# Minibinder mutations against an actinomycete MarR regulator

The target is a DNA-binding transcriptional regulator of the MarR family, from Actinomycetes. Its binding site was largely helical, and the starting binder, 63 residues long, lay against it with two helices.

Target: MERTNVVRELNRATFVLVSEAQRGMAKAFDAPRVGVLRMVADGPLRPSEIGERLDMAPSSVTRHVQALEDAGHVTVEADPFDARTCLVEVTEDGTEELDRLESLGLAAFEQVVADWDADDLVTLTRLLARLTRDWAERGTAARRPARPGKAPRWRFRPREQPAHQPAGQPHEHEGKP

Starting binder: SIIEAMIAFNRLLIAFTDWQLDILENSEDADDESTQNKILQLRVFKYFPERMVESLEKKLAKQ

Predicted complex (target, then binder):
């Protein structure tokens, strides 16, 4: 098989895999709502803080917080230091829901590969790690053009470095292991 | 191991999602409501594999 055809098939398989993971999550639960729940899992937050961290409109934050409260996954209490604001805090049930989602993901992955050879799992792990690294380096090497139209809130396009700076890119900063 | 395979998978999800976000955030349509909704969905999606990697790395550290 020609190298070009193999690369095309790998590209398609990778895209399908990622898209199916994203779609499965969106189908199983409301991703923005789970995002709100995850934000408060590490400690109580005001709705404005949730909105800032998720870049979510205030009306959308309110809607998802209300749905989470109705489901028993968060509580909304007056801020003891400012009664005009409130704190959204995860409940024990909310924590269990996040744990359930994680456990379902691990169990599903384990089931998918249940009959795989150990050597194949090791090889896949190595090759996925390599692909991920090379993919991230391609993204960080690409320059971001300045956004036209609106007043830029960000710097203009970086001359180099690129994209080595996006949050979460691992190797260009030893910030967190 | 299965945990290591799942870490690698979730790191791929993060990297691919970051690539999608970069495209959308730099597009001429970036300020469209539909584009902003997609950006939000991808940002929220990304928290899940990020948290999964943290949890699984903790499990590996415990043995």
């Amino acid at each position: 098989m020609e190298r070009t055809n193999v690369v095309r098939e790998l590209n398609r398989a990778t895209f399908v895999l990622v898209s199916e993971a994203q779609r499965g999550m969106a189908k199983a639960f409301d991703a923005p709502r789970v995002g709100v729940l995850r934000m408060v899992a590490d400690g109580p937050l005001r709705p404005s803080e949730i909105g800032e961290r998720l870049d979510m409109a205030p009306s959308s934050v309110t809607r998802h917080v209300q749905a989470l409260e109705d489901a028993g996954h968060v509580t909304v209490e007056a801020d003891p230091f400012d009664a005009r604001t409130c704190l959204v805090e995860v409940t024990e049930d909310g924590t269990e829901e996040l744990d359930r989602l994680e456990s379902l993901g691990l169990a599903a992955f384990e089931q998918v590969v249940a009959d795989w050879d150990a050597d194949d799992l090791v090889t896949l792990t190595r090759l996925l790690a390599r692909l991920t690294r090379d993919w991230a380096e391609r993204g960080t090497a690409a320059r971001r053009p300045a956004r036209p139209g609106k007043a830029p809130r960000w710097r203009f396009r970086p001359r180099e470095q690129p994209a080595h700076q996006p949050a979460g890119q691992p190797h260009e900063h030893e910030g967190k292991p | 191991s299965i945990i290591e395979a799942m870490i690698a998978f979730n790191r791929l999800l993060i990297a691919f999602t970051d690539w999608q976000l970069d495209i959308l955030e730099n597009s001429e349509d970036a300020d469209d409501e539909s584009t902003q909704n997609k950006i939000l969905q991808l940002r929220v999606f990304k928290y899940f594999p990020e948290r999964m990697v943290e949890s699984l790395e903790k499990k590996l550290a415990k043995q």

All structures and changes in binding below came from computation, not experiment. Each mutant was built on, and compared with, the best design up to that point, called the template. Mutations always refer to the binder.

## 1. F45D

Making F45D left predicted binding about the same. In helix 2, phenylalanine had packed against target Q22 and M25, whereas aspartate reached only Q22. The binder shifted, bringing its P49 onto target M25 and its D22 into a salt bridge with target R143, which may have compensated.

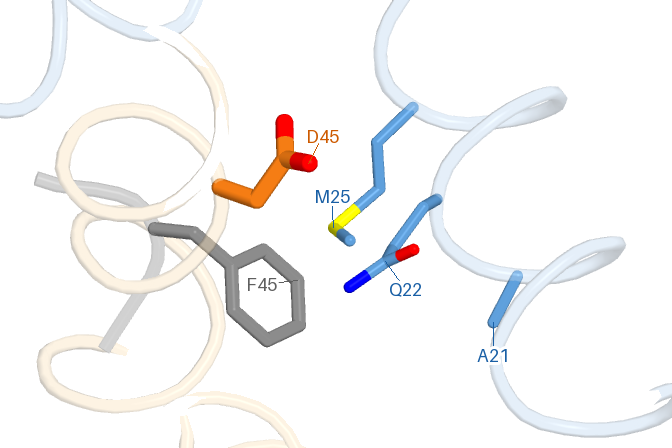
F45D near target A21, Q22 and M25, with the old side chain gray, the new one orange and target residues blue. These views use one predicted model apiece and draw its polar contacts as dashes; the discussion ignores those that don't recur across predictions.

## 2. L40Y/V44I

Engineered into the template, L40Y/V44I preserved predicted binding. Tyrosine 40 kept target M56 but exchanged L54 for D55. Isoleucine 44, branched like valine, stayed on target A31 and P32 and picked up L54, so the helix 2 packing was mostly redistributed.

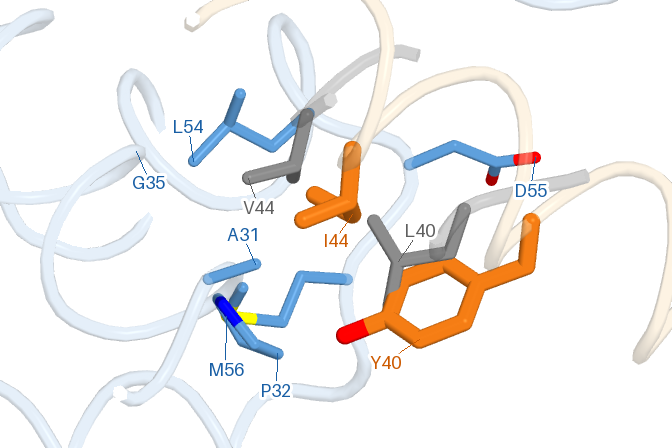
L40Y/V44I near target A31, P32, L54, D55 and M56.

## 3. A8R

The A8R mutant's predicted affinity was lower than the template's. Alanine had sat against target T125 and L128 from helix 1, and the mutant could not be placed reliably on the target. A long, charged side chain probably did not fit where a methyl group had.

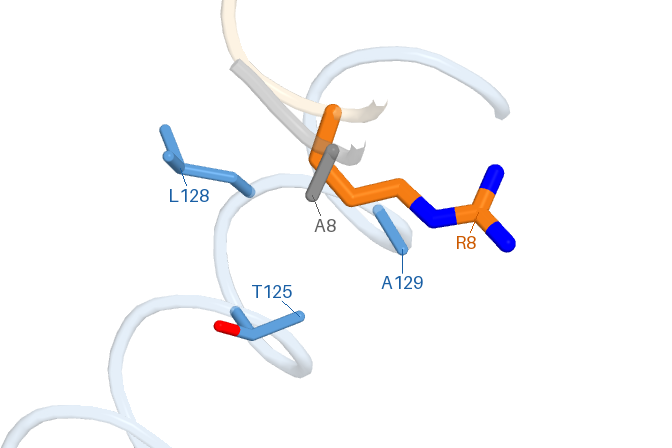
A8R near target T125, L128 and A129.

## 4. F16I/F48L

F16I/F48L seemed not to matter for predicted binding. Isoleucine 16 met the same target residues as the ring it replaced: F15, V18 and W135. Leucine 48 gave up target M25 and L101 and found no stable partner, suggesting that neither ring was essential.

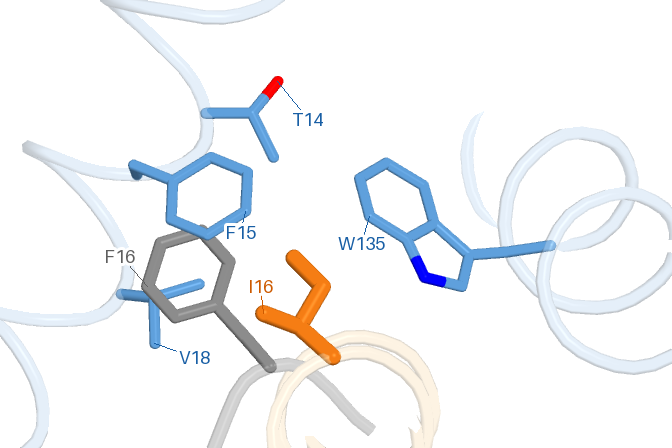
F16I near target T14, F15, V18 and W135.

## 5. V44L/F48K

Following V44L/F48K, the binder was predicted to bind more weakly. Leucine 44 kept target P32 but lost A31, while lysine 48 lay against target M25 and F29 instead of M25 and L101. The binder moved, and its L40 left target L54. Either the altered shape at 44 or a charge among nonpolar residues could have been responsible.

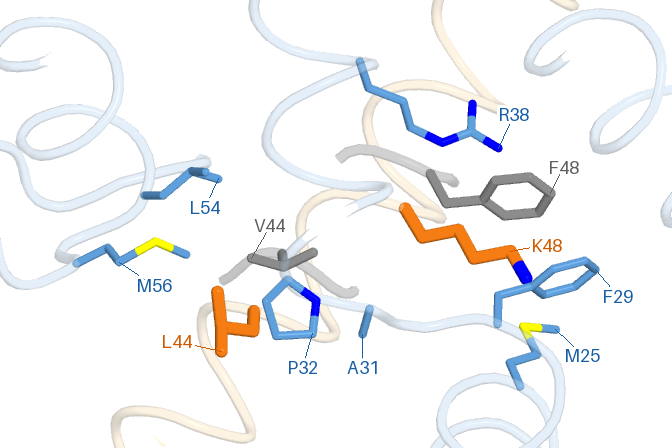
V44L/F48K near target M25, F29, A31 and P32.

## 6. Y47F

Making Y47F raised predicted binding. Without its hydroxyl, this helix 2 ring moved from target M39 to R38, and binder V44 gained contact with target F29. The less polar ring may have settled better along the arginine side chain. This mutant became the template.

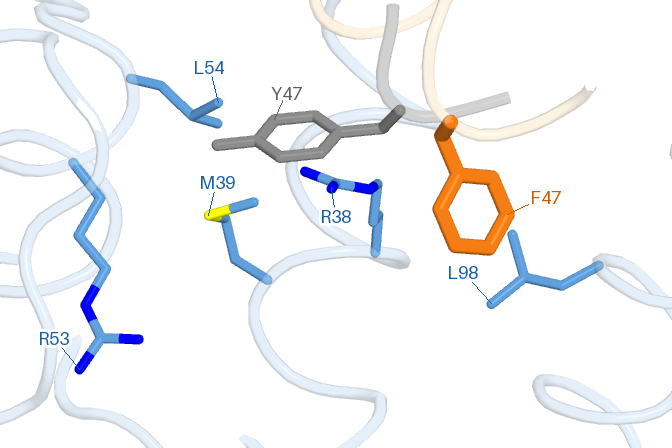
Y47F near target R38, M39 and L54.

## 7. M6L/I39Y

Introduced into the new template, M6L/I39Y maintained predicted binding. Leucine 6 covered target L106 and F109 as methionine had, and neither residue at 39 consistently touched the target. As the binder shifted, its R43 hydrogen-bonded to the backbone of target R53 and L54, while its D31 lost a salt bridge to target R153.

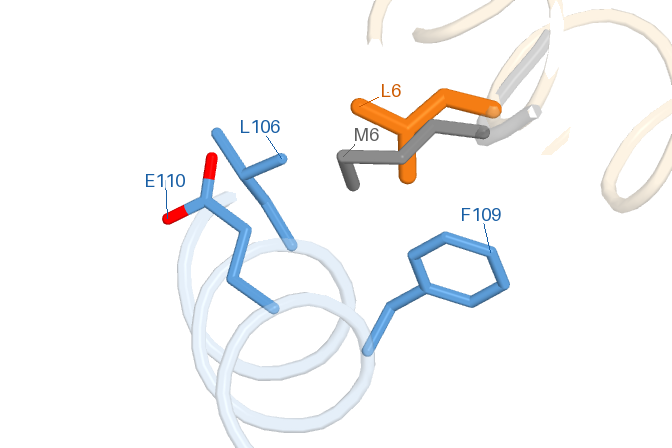
M6L near target L106, F109 and E110.

## 8. F47L/R51D

Modelled affinity was lower for F47L/R51D than for the template. Leucine 47 lay on target M39 rather than R38. Arginine 51 had formed a salt bridge with target D99; aspartate paired with target R38 instead, but also sat near the negative E102. Repulsion, loss of the ring, or both could explain the drop, as could binder L40 and V44 losing packing when the binder moved.

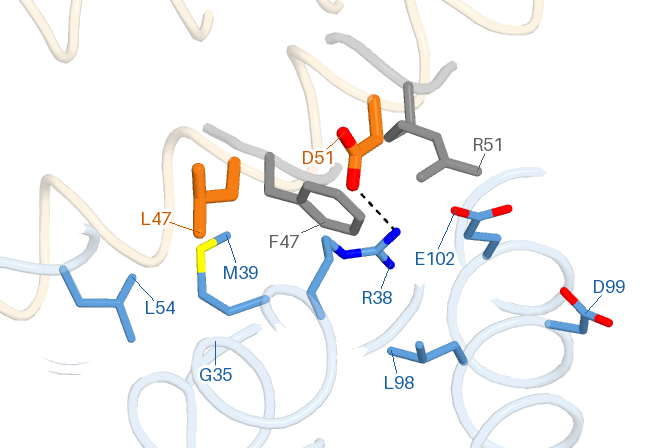
F47L/R51D near target R38, M39, D99 and E102.

## 9. V44A

V44A appeared to hurt predicted binding. Valine had nestled among target F29, A31, V34 and G35, whereas alanine reached only A31. The binder repositioned, and its L40 and F45 also lost contacts. Valine's two methyl groups probably filled a hollow that helped seat helix 2.

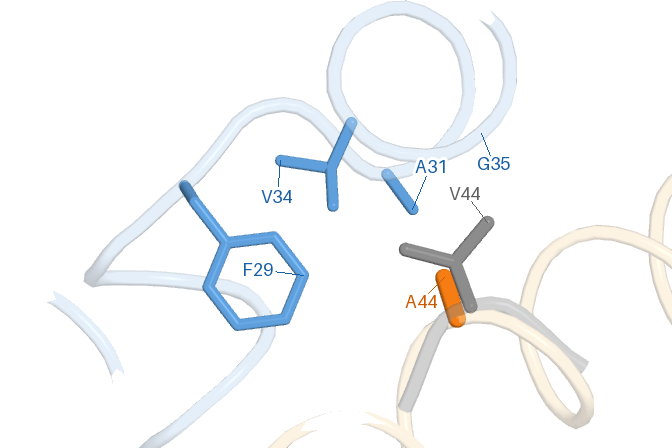
V44A near target F29, A31, V34 and G35.

## 10. A5V

After A5V, binding was computed to be about as strong as before. Valine retained alanine's packing on target F109 and backbone hydrogen bond to T125, and added packing against target L121 and T125. This helix 1 position had room, but the extra contact brought no evident benefit.

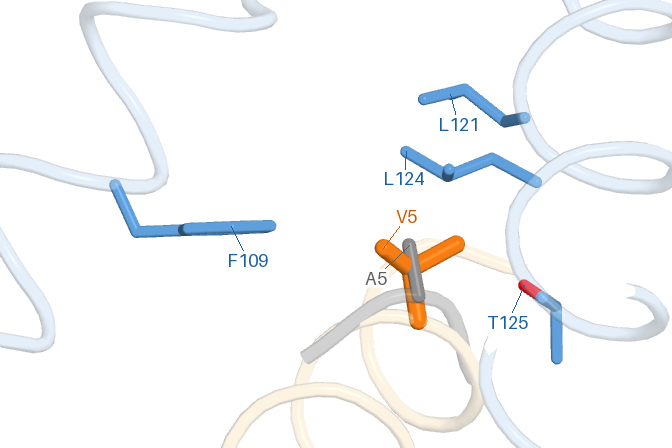
A5V near target F109, L121 and T125.

## 11. R11K/E25N

Making R11K/E25N left predicted binding where it was. Both arginine and lysine at 11 only grazed target T132, and position 25 had no lasting contact either way. Both lay outside the core of the interface, which probably explains the tolerance.

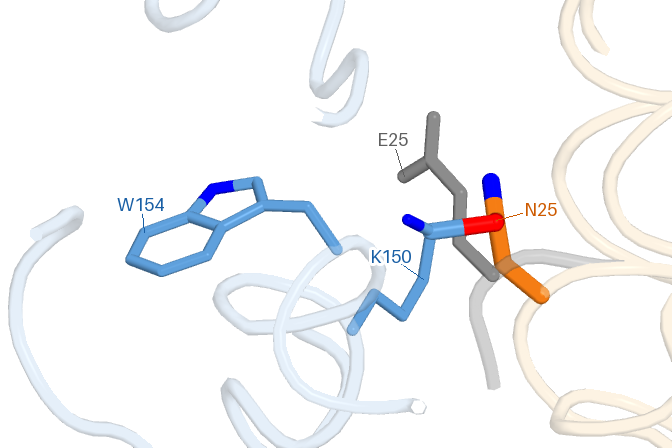
E25N near target K150 and W154.

## 12. R51K

Placed in the template, R51K preserved modelled binding. Lysine still packed against target E102 but lacked arginine's salt bridge to D99. That bridge therefore seemed dispensable, at least while the positive charge remained.

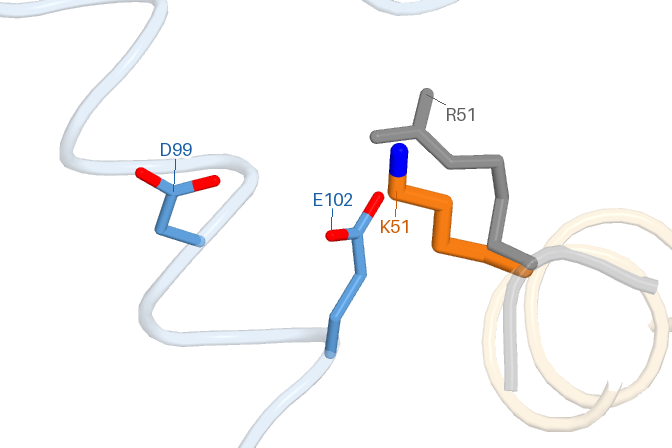
R51K near target D99 and E102.

## 13. N26V

The N26V mutant's expected affinity roughly matched the template's. At the end of helix 1, asparagine had only brushed target R144 through R147, and valine made no consistent contact. There was apparently little to lose here.

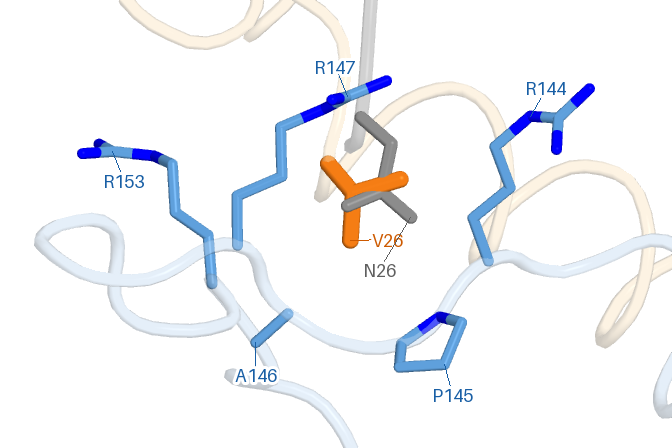
N26V near target R144, P145, A146 and R147.

## 14. T17S/E28K

T17S/E28K seemed to harm predicted binding. Threonine 17 in helix 1 had hydrogen-bonded to target Q22, which serine hardly reached, and the binder shifted. Loop position 28 stayed clear of the target with either charge. The lost hydrogen bond was the simpler explanation, but neither mutation was tried alone.

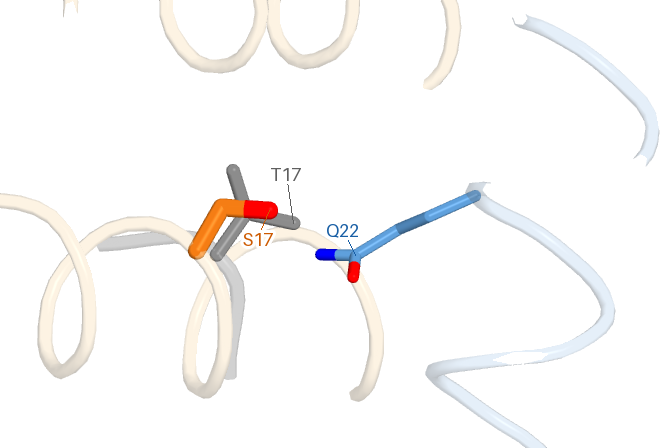
T17S near target Q22.

## 15. S27Y

Following S27Y, the binder was predicted to hold the target about as well as before. Serine in this loop had skimmed target R147, and tyrosine merely skimmed K150, so the added ring found little to pack against.

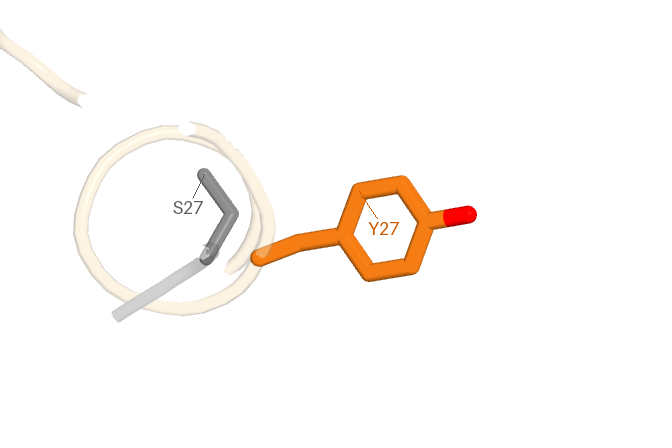
S27Y, with no target residue close enough to be drawn.

## 16. R11D/F48L

Making R11D/F48L strengthened predicted binding. Aspartate 11, like arginine, only grazed target T132. Phenylalanine 48 had touched target M25, F29, V34, L101 and E102, of which leucine kept just F29. The binder shifted, bringing its I2 onto target F109 and its F45 onto target A26 and F29.

A smaller residue at 48 may have allowed better seating, or the charge reversal may have helped. Neither was isolated, and F48L had given no predicted gain alongside F16I. Both mutations were carried into the template.

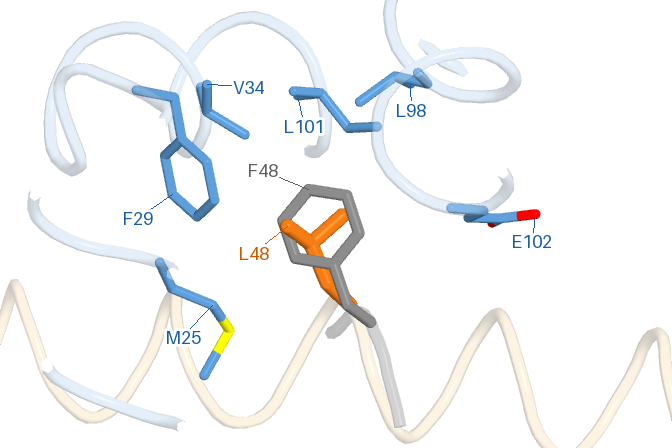
F48L near target M25, F29, V34, L101 and E102.

## 17. A5V/V44A

Engineered into this template, A5V/V44A greatly loosened predicted binding. Valine 5 kept target F109 and added packing and a backbone hydrogen bond at T125. Alanine 44 lost target F29 and V34, touching only A31 and P32, and binder L40, Q41 and F45 lost packing as the binder moved. The earlier single mutants pointed to V44A as the likely cause.

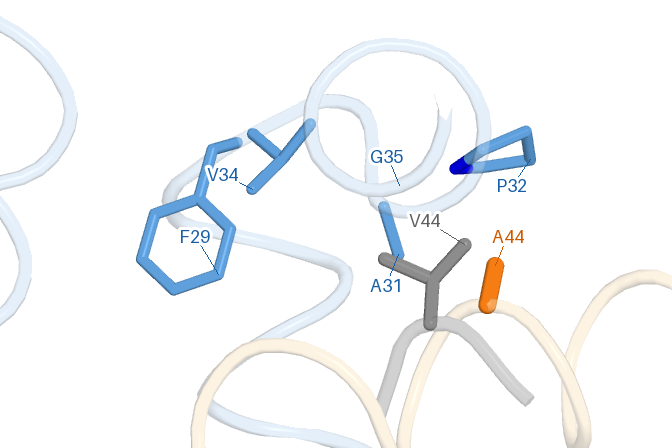
V44A near target F29, A31, P32 and V34.

## 18. Q41H/V44A

Predicted affinity for Q41H/V44A was far below the template's. Glutamine 41 had rested on target A31, which histidine scarcely touched. Alanine 44 again lost target F29 and V34, and binder F45 slipped off target F29. This fitted the other V44A mutants, though histidine may have added to the loss.

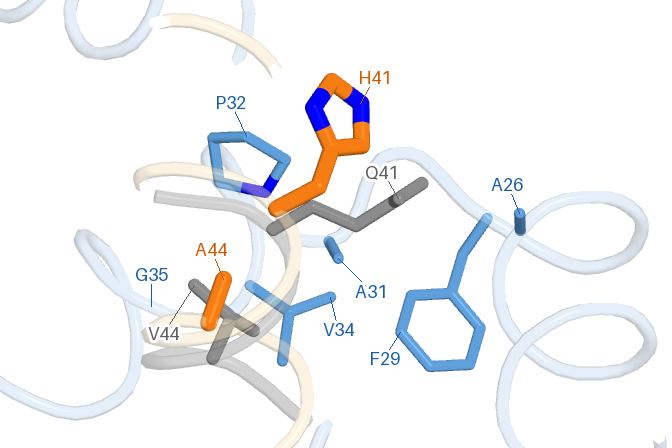
Q41H/V44A near target F29, A31, P32 and V34.

## 19. F16V/D18Q

F16V/D18Q appeared to help predicted binding. Valine 16 kept target F15, V18 and W135, giving up only T14. Aspartate 18 had made no stable contact, and glutamine just brushed target R143. These contacts did not explain the gain, and neither mutation could be credited alone. Both were kept.

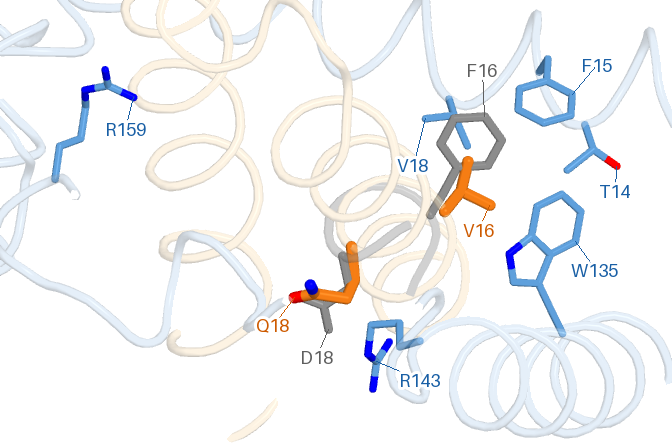
F16V/D18Q near target F15, V18, W135 and R143.

## Final design and what the predictions favor

The best design was R11D/F16V/D18Q/Y47F/F48L. It was predicted to bind far better than the starting binder, with a confidently modelled interface.

Final binder: SIIEAMIAFNDLLIAVTQWQLDILENSEDADDESTQNKILQLRVFKFLPERMVESLEKKLAKQ

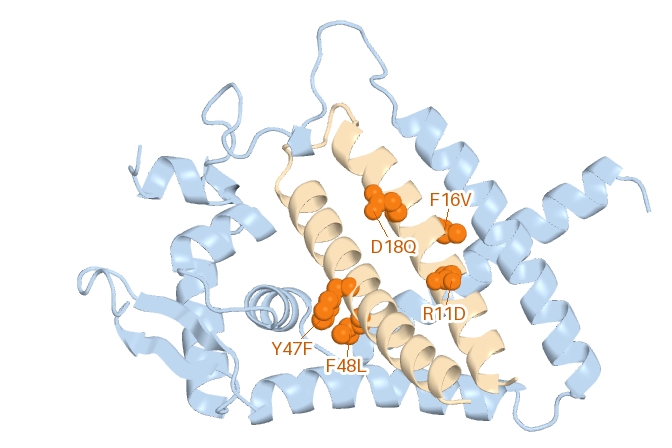
The final complex, with the target pale blue, the binder pale orange and side chains that differ from the start as orange spheres.

On binder helix 1, the predictions favored a nonpolar face. I2, A5, M6 and F9 gathered around target F109, and L12, L13, V16 and W19 covered the stretch including target F15, V18, L131 and W135, though several of these were never varied. Position 16 needed no ring, and position 8 suited alanine rather than arginine. Binder T17 and Q20 supplied hydrogen bonds to target Q22.

On helix 2, the clearest preference was for a branched hydrophobic residue at 44 against target F29, A31 and V34: valine served, and isoleucine was tolerated alongside L40Y. Phenylalanine was favored over tyrosine at 47, beside target R38. Leucine sufficed at 48, and either arginine or lysine suited 51, near target D99 and E102.

The predictions argued against alanine at 44 and arginine at 8. Less certainly, since they came in pairs, they disfavored V44L/F48K, F47L/R51D and T17S/E28K. Mutations at the peripheral positions 25 to 27 and 39 offered little.